Client: The target is putrescine–pyruvate aminotransferase from Pseudomonadota, possibly just one domain of it. The site is a surface formed by helices, and the binder is a nanobody.

Target sequence: MKNDTGPYFQALMRETFAHHPIVGEVHGHGLVASLQLAEAPAERRRFANGGDVGTICRDFCFTGNLIMRATGDRMLLSPPLVISRQEIDELVSKAKKAVDATAQQLGIS

Starting nanobody: QLQLVESGGGLVQAGGSMRLSCAASRNDLIVLMGWHRQAPGKQRELVAKIVGKFPTYADSVKGRFTISRDNTKNTVYLQMNSLKVEDTAVYYCAALWAGPEDRYWGQGTQVTVSS

A model of the two together, with the target as the first chain:
Amino acid sequence: MKNDTGPYFQALMRETFAHHPIVGEVHGHGLVASLQLAEAPAERRRFANGGDVGTICRDFCFTGNLIMRATGDRMLLSPPLVISRQEIDELVSKAKKAVDATAQQLGIS
Amino acid sequence: QLQLVESGGGLVQAGGSMRLSCAASRNDLIVLMGWHRQAPGKQRELVAKIVGKFPTYADSVKGRFTISRDNTKNTVYLQMNSLKVEDTAVYYCAALWAGPEDRYWGQGTQVTVSS
């Protein structure tokens, strides 16, 4: 078994946000991932607002996490190239909390 | 190549408690661990899973079962409280591995809840 943080990060991101009520797509390779926020992920319907939801999510990341950049409602997460598995766990946990808080503020969860 | 070994099953009275353990043979790349169960004549169903720090539970067990993970031991636990006869099943440990092989199952452990 190879110990490789890239595949671990990608699988953790996919599983963490699987079936999340405001995440429509999870994409990435290596230590770069993006989350497309969506109003109705099962219907592939994105938010109409042109980035307001992405801004809300970015603001929830404030508490000490690696900053997720927002392009519209697409969030980008790129951990440093030298990162431990424990640090990946913490970072993805903070991302999950921010996306959960975003959904809660929107009244979706 | 990954082996999952369940322990802790057995016979318990309704209303009682039981804790299942599942130890993985390797320490790396396990993204998700969890428990499924299969009662006689029924399909296998998810009971609980944990991805990173985030547990998810079937509605039928919420509030009664707690899943936890000890990453230092590569072990997942299922604490089962307020057990009901309906919880009688073979409980299977499952793990998702981020390597080239992806999903692994344990051999199962019987949990029997007597009224």

Consultant: Every structure and outcome here is computed, so treat the effects as plausible predictions that no measurement has confirmed. Numbering runs sequentially along each chain and follows no antibody scheme.

Client: What about D28Y, L29Y and F54Q? In CDR1, Asp28 grazes target Lys2 and Arg85, and Leu29 rests on target Tyr8. In CDR2, Phe54 lies against target Ser93 and Lys96.

Consultant: That variant comes out behind the start in the prediction. It has no reliable placement on the target, so contacts cannot explain the loss. The start remains the running best.

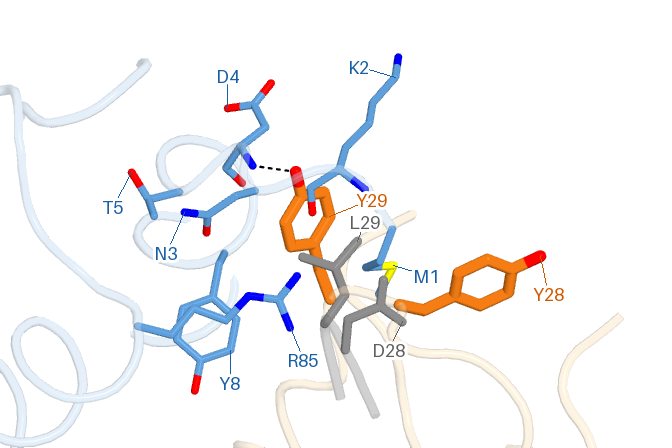
L29Y and D28Y near target Lys2, Tyr8 and Arg85, with old side chains gray, new ones orange and target residues blue. Each close-up shows one of several predicted models, with close polar atoms joined by dashes; some don't hold up in repeat predictions, and the text doesn't count them.

Client: And V51T, F54H and A98Y? Val51 sits against target Glu15, Phe54 against target Ser93 and Lys96, and Ala98, in CDR3, skims target Pro7, Tyr8 and Ala11.

Consultant: They are predicted to diminish binding and are dropped. The binder's position is again uncertain, and no single substitution can be blamed.

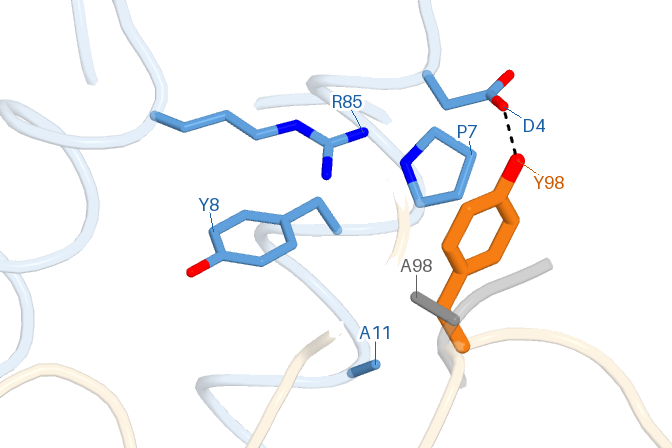
A98Y with target Pro7, Tyr8 and Ala11.

Client: How do N27Q, L29V and A98E fare? Asn27 in CDR1 brushes target Arg85, Leu29 leans on target Tyr8, and Ala98 lightly meets that same helix.

Consultant: They bring a predicted loss, so the start stands. No dependable arrangement of the complex emerges to show why.

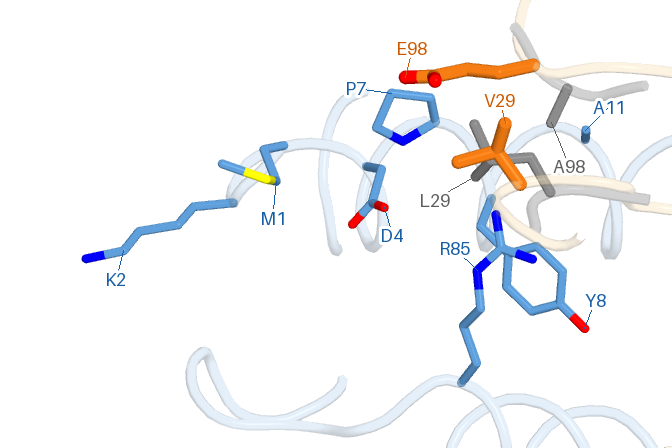
L29V and A98E with target Asp4, Pro7, Tyr8 and Ala11.

Client: Take L29W, K53Y and F54H. Leu29 touches target Tyr8 and Phe54 touches target Ser93 and Lys96, while Lys53 in CDR2 has no consistent partner.

Consultant: Predicted binding is about unchanged, and the set is not kept. Trp29 spreads over target Asp4, Tyr8 and Arg85, Tyr53 reaches target Asp89 and Ser93, and His54 retains the phenylalanine's partners. Benefits and costs may be cancelling.

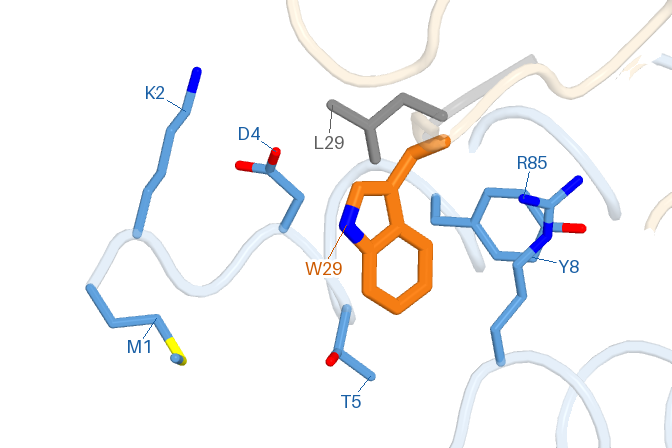
L29W with target Asp4, Tyr8 and Arg85.

Client: What does K53Y do alone, replacing that unengaged lysine?

Consultant: It is predicted to boost binding and becomes the running best. Tyr53 lies against target Asp89, Glu90 and Ser93. Lysine might seem the natural match for two acidic residues, but it is flexible and well hydrated. The ring probably helps by offering the helix a firmer surface to pack against.

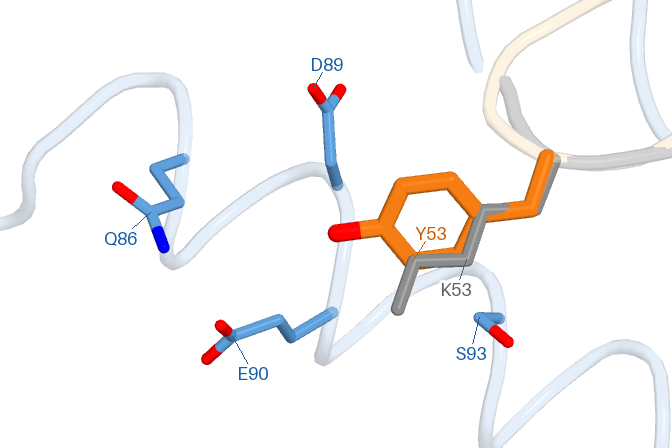
K53Y with target Asp89, Glu90 and Ser93.

Client: Next door, what about F54M, where the ring rests on target Ser93 and Lys96?

Consultant: It comes out behind in the prediction, so Phe54 stays. Met54 meets the same two residues and adds no others. In this setting, a flexible chain may give up the ring's broad, rigid face for nothing in return.

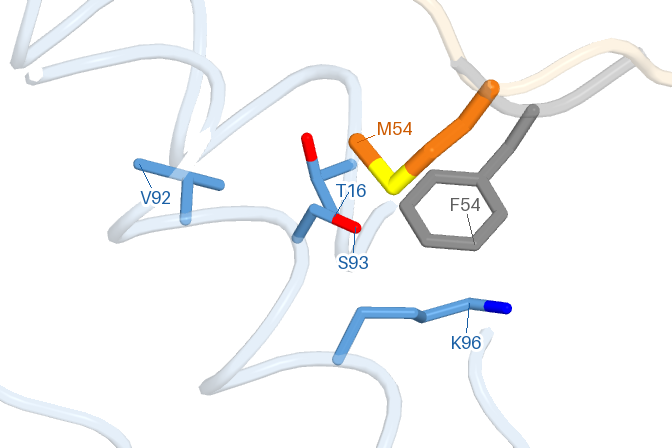
F54M with target Thr16, Val92, Ser93 and Lys96.

Client: And G99N in CDR3? The glycine only just reaches target Pro7.

Consultant: That is a predicted gain, and Asn99 joins Tyr53 in the running best. It settles against target Pro7 and hydrogen-bonds to target Asp4. Having a side chain here probably improves the fit, and replacing glycine may also steady the loop.

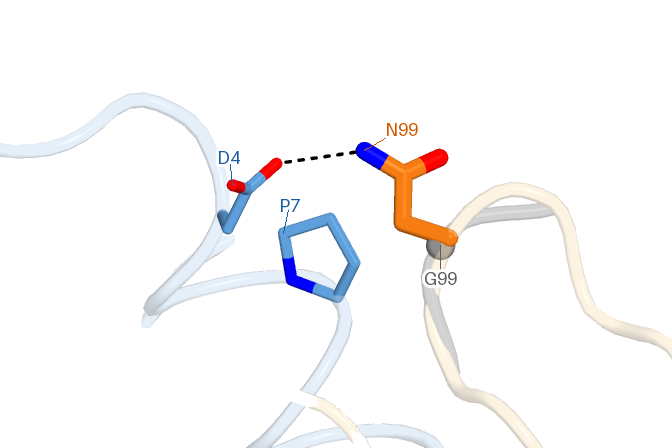
G99N with target Asp4 and Pro7.

Client: What happens with I30D? This CDR1 isoleucine makes glancing contact with target Tyr8.

Consultant: It is predicted to diminish binding sharply and is discarded. The nanobody docks differently, with Asp30 against target Glu15. A short, negatively charged side chain may suit this loop poorly, though the contacts do not establish why the binder moves.

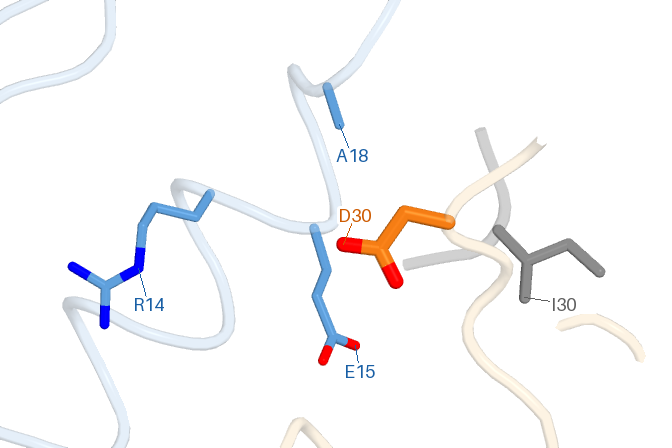
I30D with target Arg14, Glu15 and Ala18, the two binders superimposed.

Client: Consider L32Q, V51D and G52M. Leu32 in CDR1 and Val51 in CDR2 both press on target Glu15, and Gly52 grazes target Leu12.

Consultant: The variant falls far behind in the prediction and is dropped. With no trustworthy placement, any reason is tentative: Asp51 could repel target Glu15, and methionine could crowd the space at binder position 52.

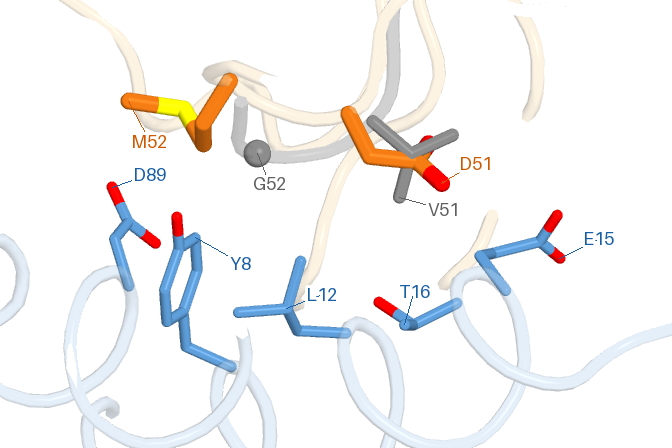
G52M and V51D, superimposed on the earlier design, with target Leu12, Glu15 and Thr16.

Client: What about Y53I, given that the tyrosine covers target Asp89, Glu90 and Ser93?

Consultant: The prediction is roughly level, so Tyr53 stays. Ile53 only skims target Ser93 and Lys97, while binder Phe54 picks up contact with that lysine. The neighbour's extra packing may offset what is lost.

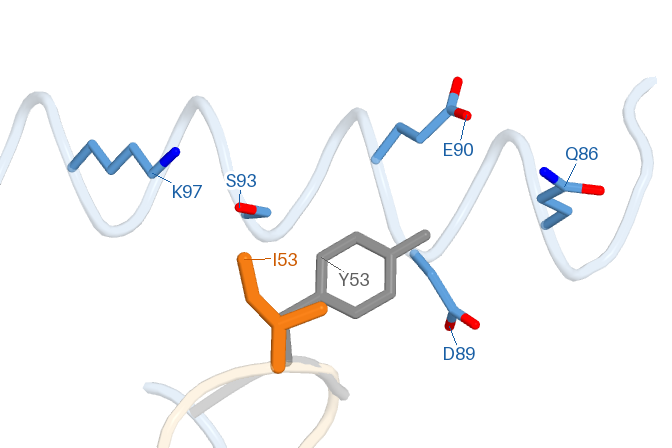
Y53I with target Asp89, Glu90, Ser93 and Lys97.

Client: Suppose L32S, Y53I and F54M come together. Leu32 rests on target Glu15, Tyr53 on target Asp89, Glu90 and Ser93, and Phe54 on target Ser93 and Lys96.

Consultant: The combination comes out ahead in the prediction, and all three enter the running best. Ser32 hydrogen-bonds to target Glu15, which also gains salt bridges from binder Lys49 and Arg103. Ile53 keeps the tyrosine's partners, and Met54 adds target Thr16 and Val92 to the phenylalanine's. Binder Glu101 leaves the like charge of target Glu15 and packs against target Ala11. Meanwhile, binder Val31 loses touch with Glu15, and Asn99 gives up its hydrogen bond to target Asp4.

A small hydroxyl in place of a greasy leucine may let polar partners gather around the glutamate, but L32S is never isolated, so the credit belongs to the set. Y53I alone is neutral and F54M alone unfavorable, which suggests that context matters.

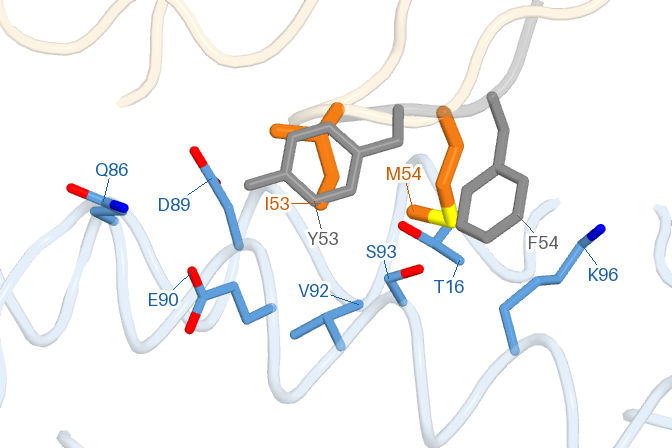
Y53I and F54M with target Thr16, Asp89, Glu90, Val92, Ser93 and Lys96.

Client: How about S32N, where the serine hydrogen-bonds to target Glu15?

Consultant: A predicted loss follows, and Ser32 is retained. Asn32 still makes the hydrogen bond, but target Glu15 loses its salt bridge with binder Lys49 and again has binder Val31 and Glu101 close by. Binder Ala98 comes off target Tyr8, and Glu101 off target Ala11. The larger amide probably disturbs an arrangement that serine leaves room for.

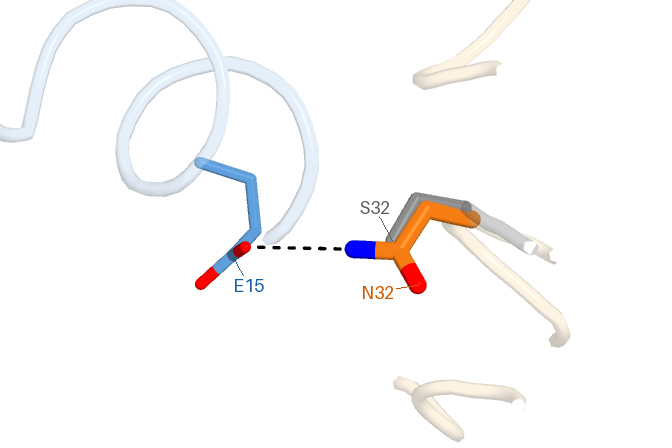
S32N with target Glu15.

Client: And G52S, I53G and E101P? Gly52 brushes target Tyr8, Leu12 and Asp89, and Ile53 covers target Asp89, Glu90 and Ser93. Glu101 in CDR3 touches target Ala11 and pairs with target Arg14.

Consultant: They are predicted to diminish binding and are left out. Ser52 hydrogen-bonds to target Asp89, binder Asp28 gains a backbone hydrogen bond with target Arg85, and binder Val31 and Ser32 pack against target Glu15. However, Gly53 and Pro101 hold no lasting contact, and Met54 loses target Thr16 and Val92. The lost packing and salt bridge likely outweigh the additions.

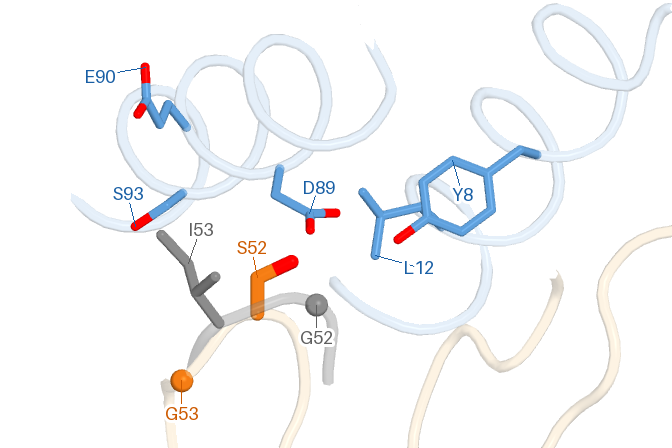
G52S and I53G with target Leu12, Asp89, Glu90 and Ser93.

Client: What does R103Y do? This CDR3 arginine forms a salt bridge with target Glu15.

Consultant: It makes little predicted difference, so Arg103 remains. Tyr103 hydrogen-bonds to the same glutamate, perhaps standing in for the charge pair. Target Arg85 loses its backbone hydrogen bonds with binder Asn27 and Ile30, but also escapes the like charge of framework Arg69.

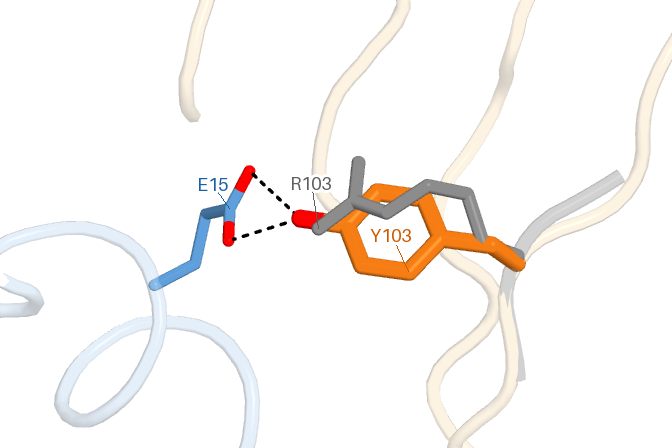
R103Y with target Glu15.

Client: Take I30L, M54H and E101A. Ile30 has a backbone hydrogen bond with target Arg85, Met54 spans target Thr16, Val92, Ser93 and Lys96, and Glu101 engages target Ala11 and Arg14.

Consultant: The predicted loss is large, and none is kept. Leu30 merely grazes target Tyr8, His54 holds only target Lys96, and Ala101 has no steady partner. Binder Ile53 also slips off target Glu90. Weakening several anchors at once probably explains the size, though their shares cannot be separated.

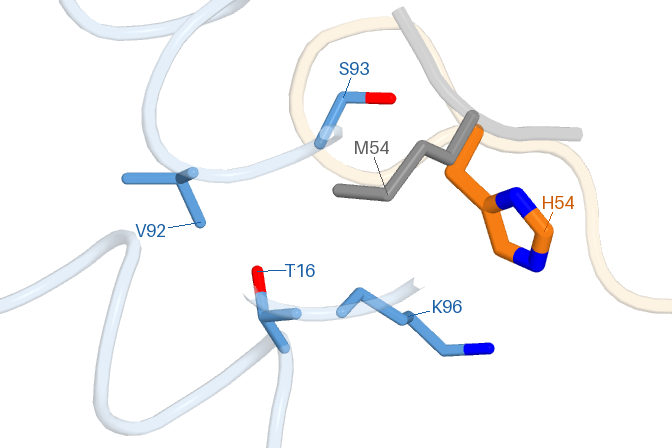
M54H with target Thr16, Val92, Ser93 and Lys96.

Client: What of I30M, S32N and R103K? Ile30 makes that backbone bond with target Arg85, while Ser32 and Arg103 both hold target Glu15.

Consultant: This variant comes out far behind in the prediction and is set aside. Met30 and Asn32 preserve their hydrogen bonds, but neither Lys103 nor binder Lys49 pairs with target Glu15. Met54 loses target Val92, and Glu101 loses target Ala11. S32N is unfavorable alone, and losing both salt bridges may deepen the cost.

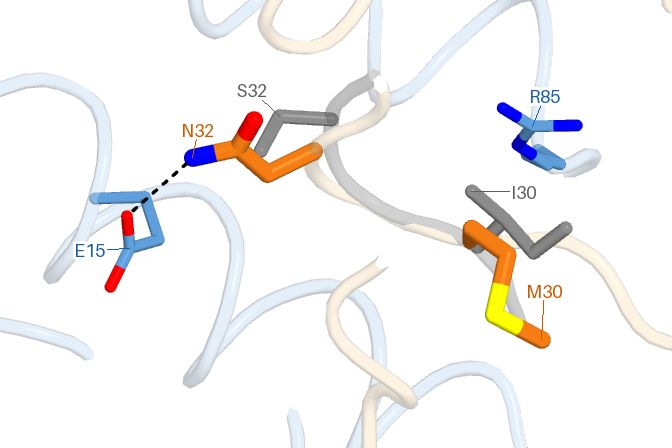
I30M and S32N with target Glu15 and Arg85.

Client: And I30Q alone, at that backbone contact with target Arg85?

Consultant: Predicted binding hardly moves, and Ile30 stays. Gln30 keeps the bond, although binder Asn27 loses its own to the same arginine. A backbone contact may allow some freedom of side chain, with aspartate showing the limit.

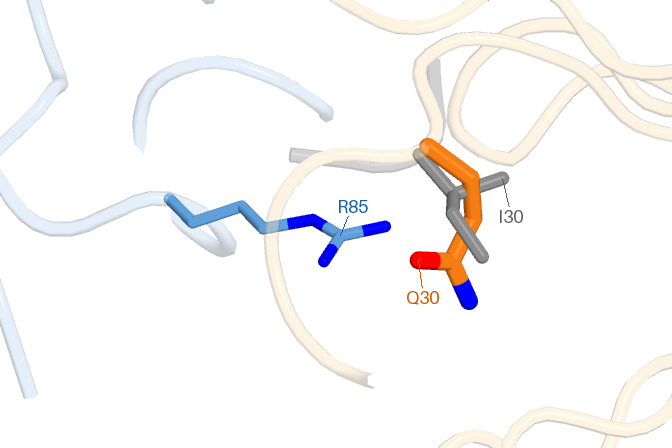
I30Q with target Arg85.

Client: How does R103H fare, replacing the arginine paired with target Glu15?

Consultant: It is about even in the prediction and is not adopted. His103 makes no sustained contact, so this salt bridge seems dispensable, perhaps because binder Ser32 and Lys49 still satisfy the glutamate.

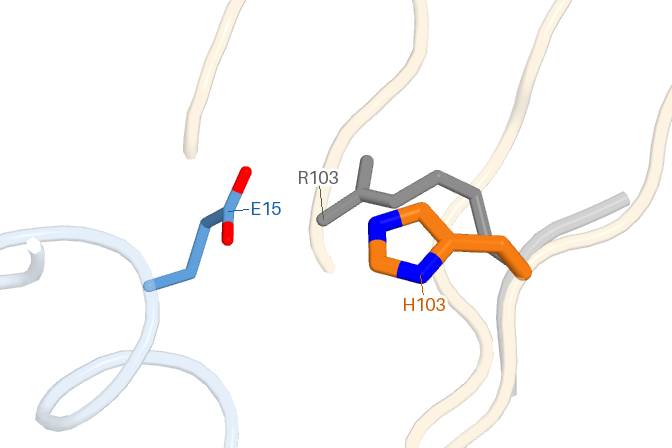
R103H with target Glu15.

Client: What about N99L, where the asparagine rests against target Pro7?

Consultant: There is no appreciable predicted change, and Asn99 stays. Leu99 rests on the same proline, suggesting that packing matters more here than polarity.

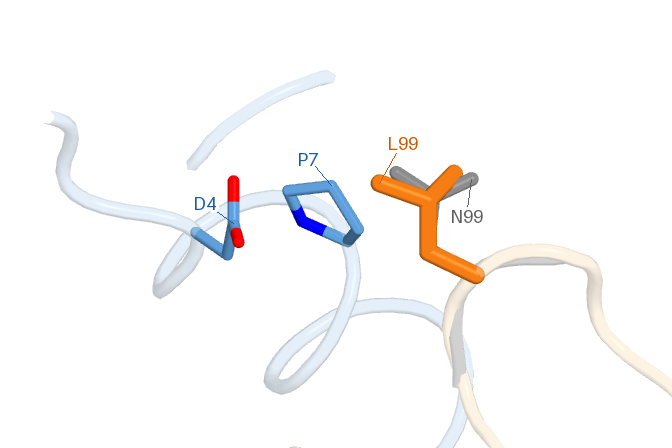
N99L with target Asp4 and Pro7.

Client: Which design ranks highest overall?

Consultant: The one carrying L32S, K53I, F54M and G99N relative to the start. It comes out far ahead of the start in the prediction, with a confidently modelled interface.

Its sequence: QLQLVESGGGLVQAGGSMRLSCAASRNDLIVSMGWHRQAPGKQRELVAKIVGIMPTYADSVKGRFTISRDNTKNTVYLQMNSLKVEDTAVYYCAALWANPEDRYWGQGTQVTVSS

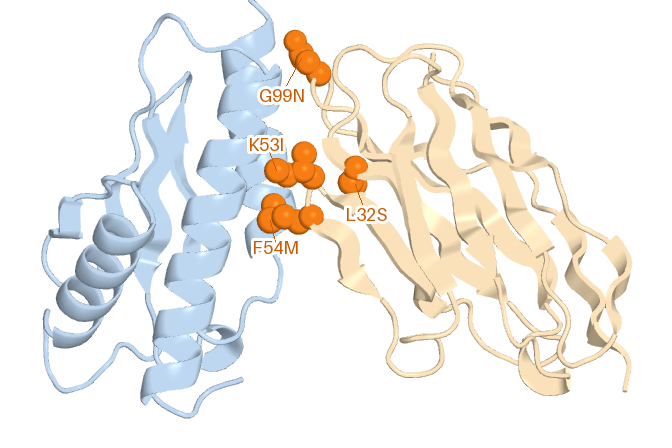
The whole final complex, with the target pale blue, the binder pale orange and side chains that differ from the start as orange spheres.

Client: So what does this target want from a binder?

Consultant: The predictions favor polar partners around target Glu15: a small hydrogen-bonding serine at binder position 32 and a positive Lys49, with binder Val51 and Leu96 packed alongside. Binder Arg103 adds a salt bridge, though tyrosine or histidine does about as well. On the same helix, they favor hydrophobic Val31 against target Tyr8, Ala11 and Leu12, acidic Glu101 paired with target Arg14, and asparagine or leucine at position 99 against target Pro7.

In CDR2, they favor an uncharged, substantial side chain at position 53, isoleucine or tyrosine, over target Asp89, Glu90 and Ser93. Methionine suits position 54 in the company of Ser32 and Ile53, where it reaches target Thr16 and Val92. CDR1 holds target Arg85 through backbone hydrogen bonds at positions 27 and 30.

They disfavor aspartate at binder position 30 and asparagine at 32. On the weaker evidence of combined substitutions, they also argue against an acid at 51 with bulk at 52, and against stripping away the contacts of positions 53, 54 and 101.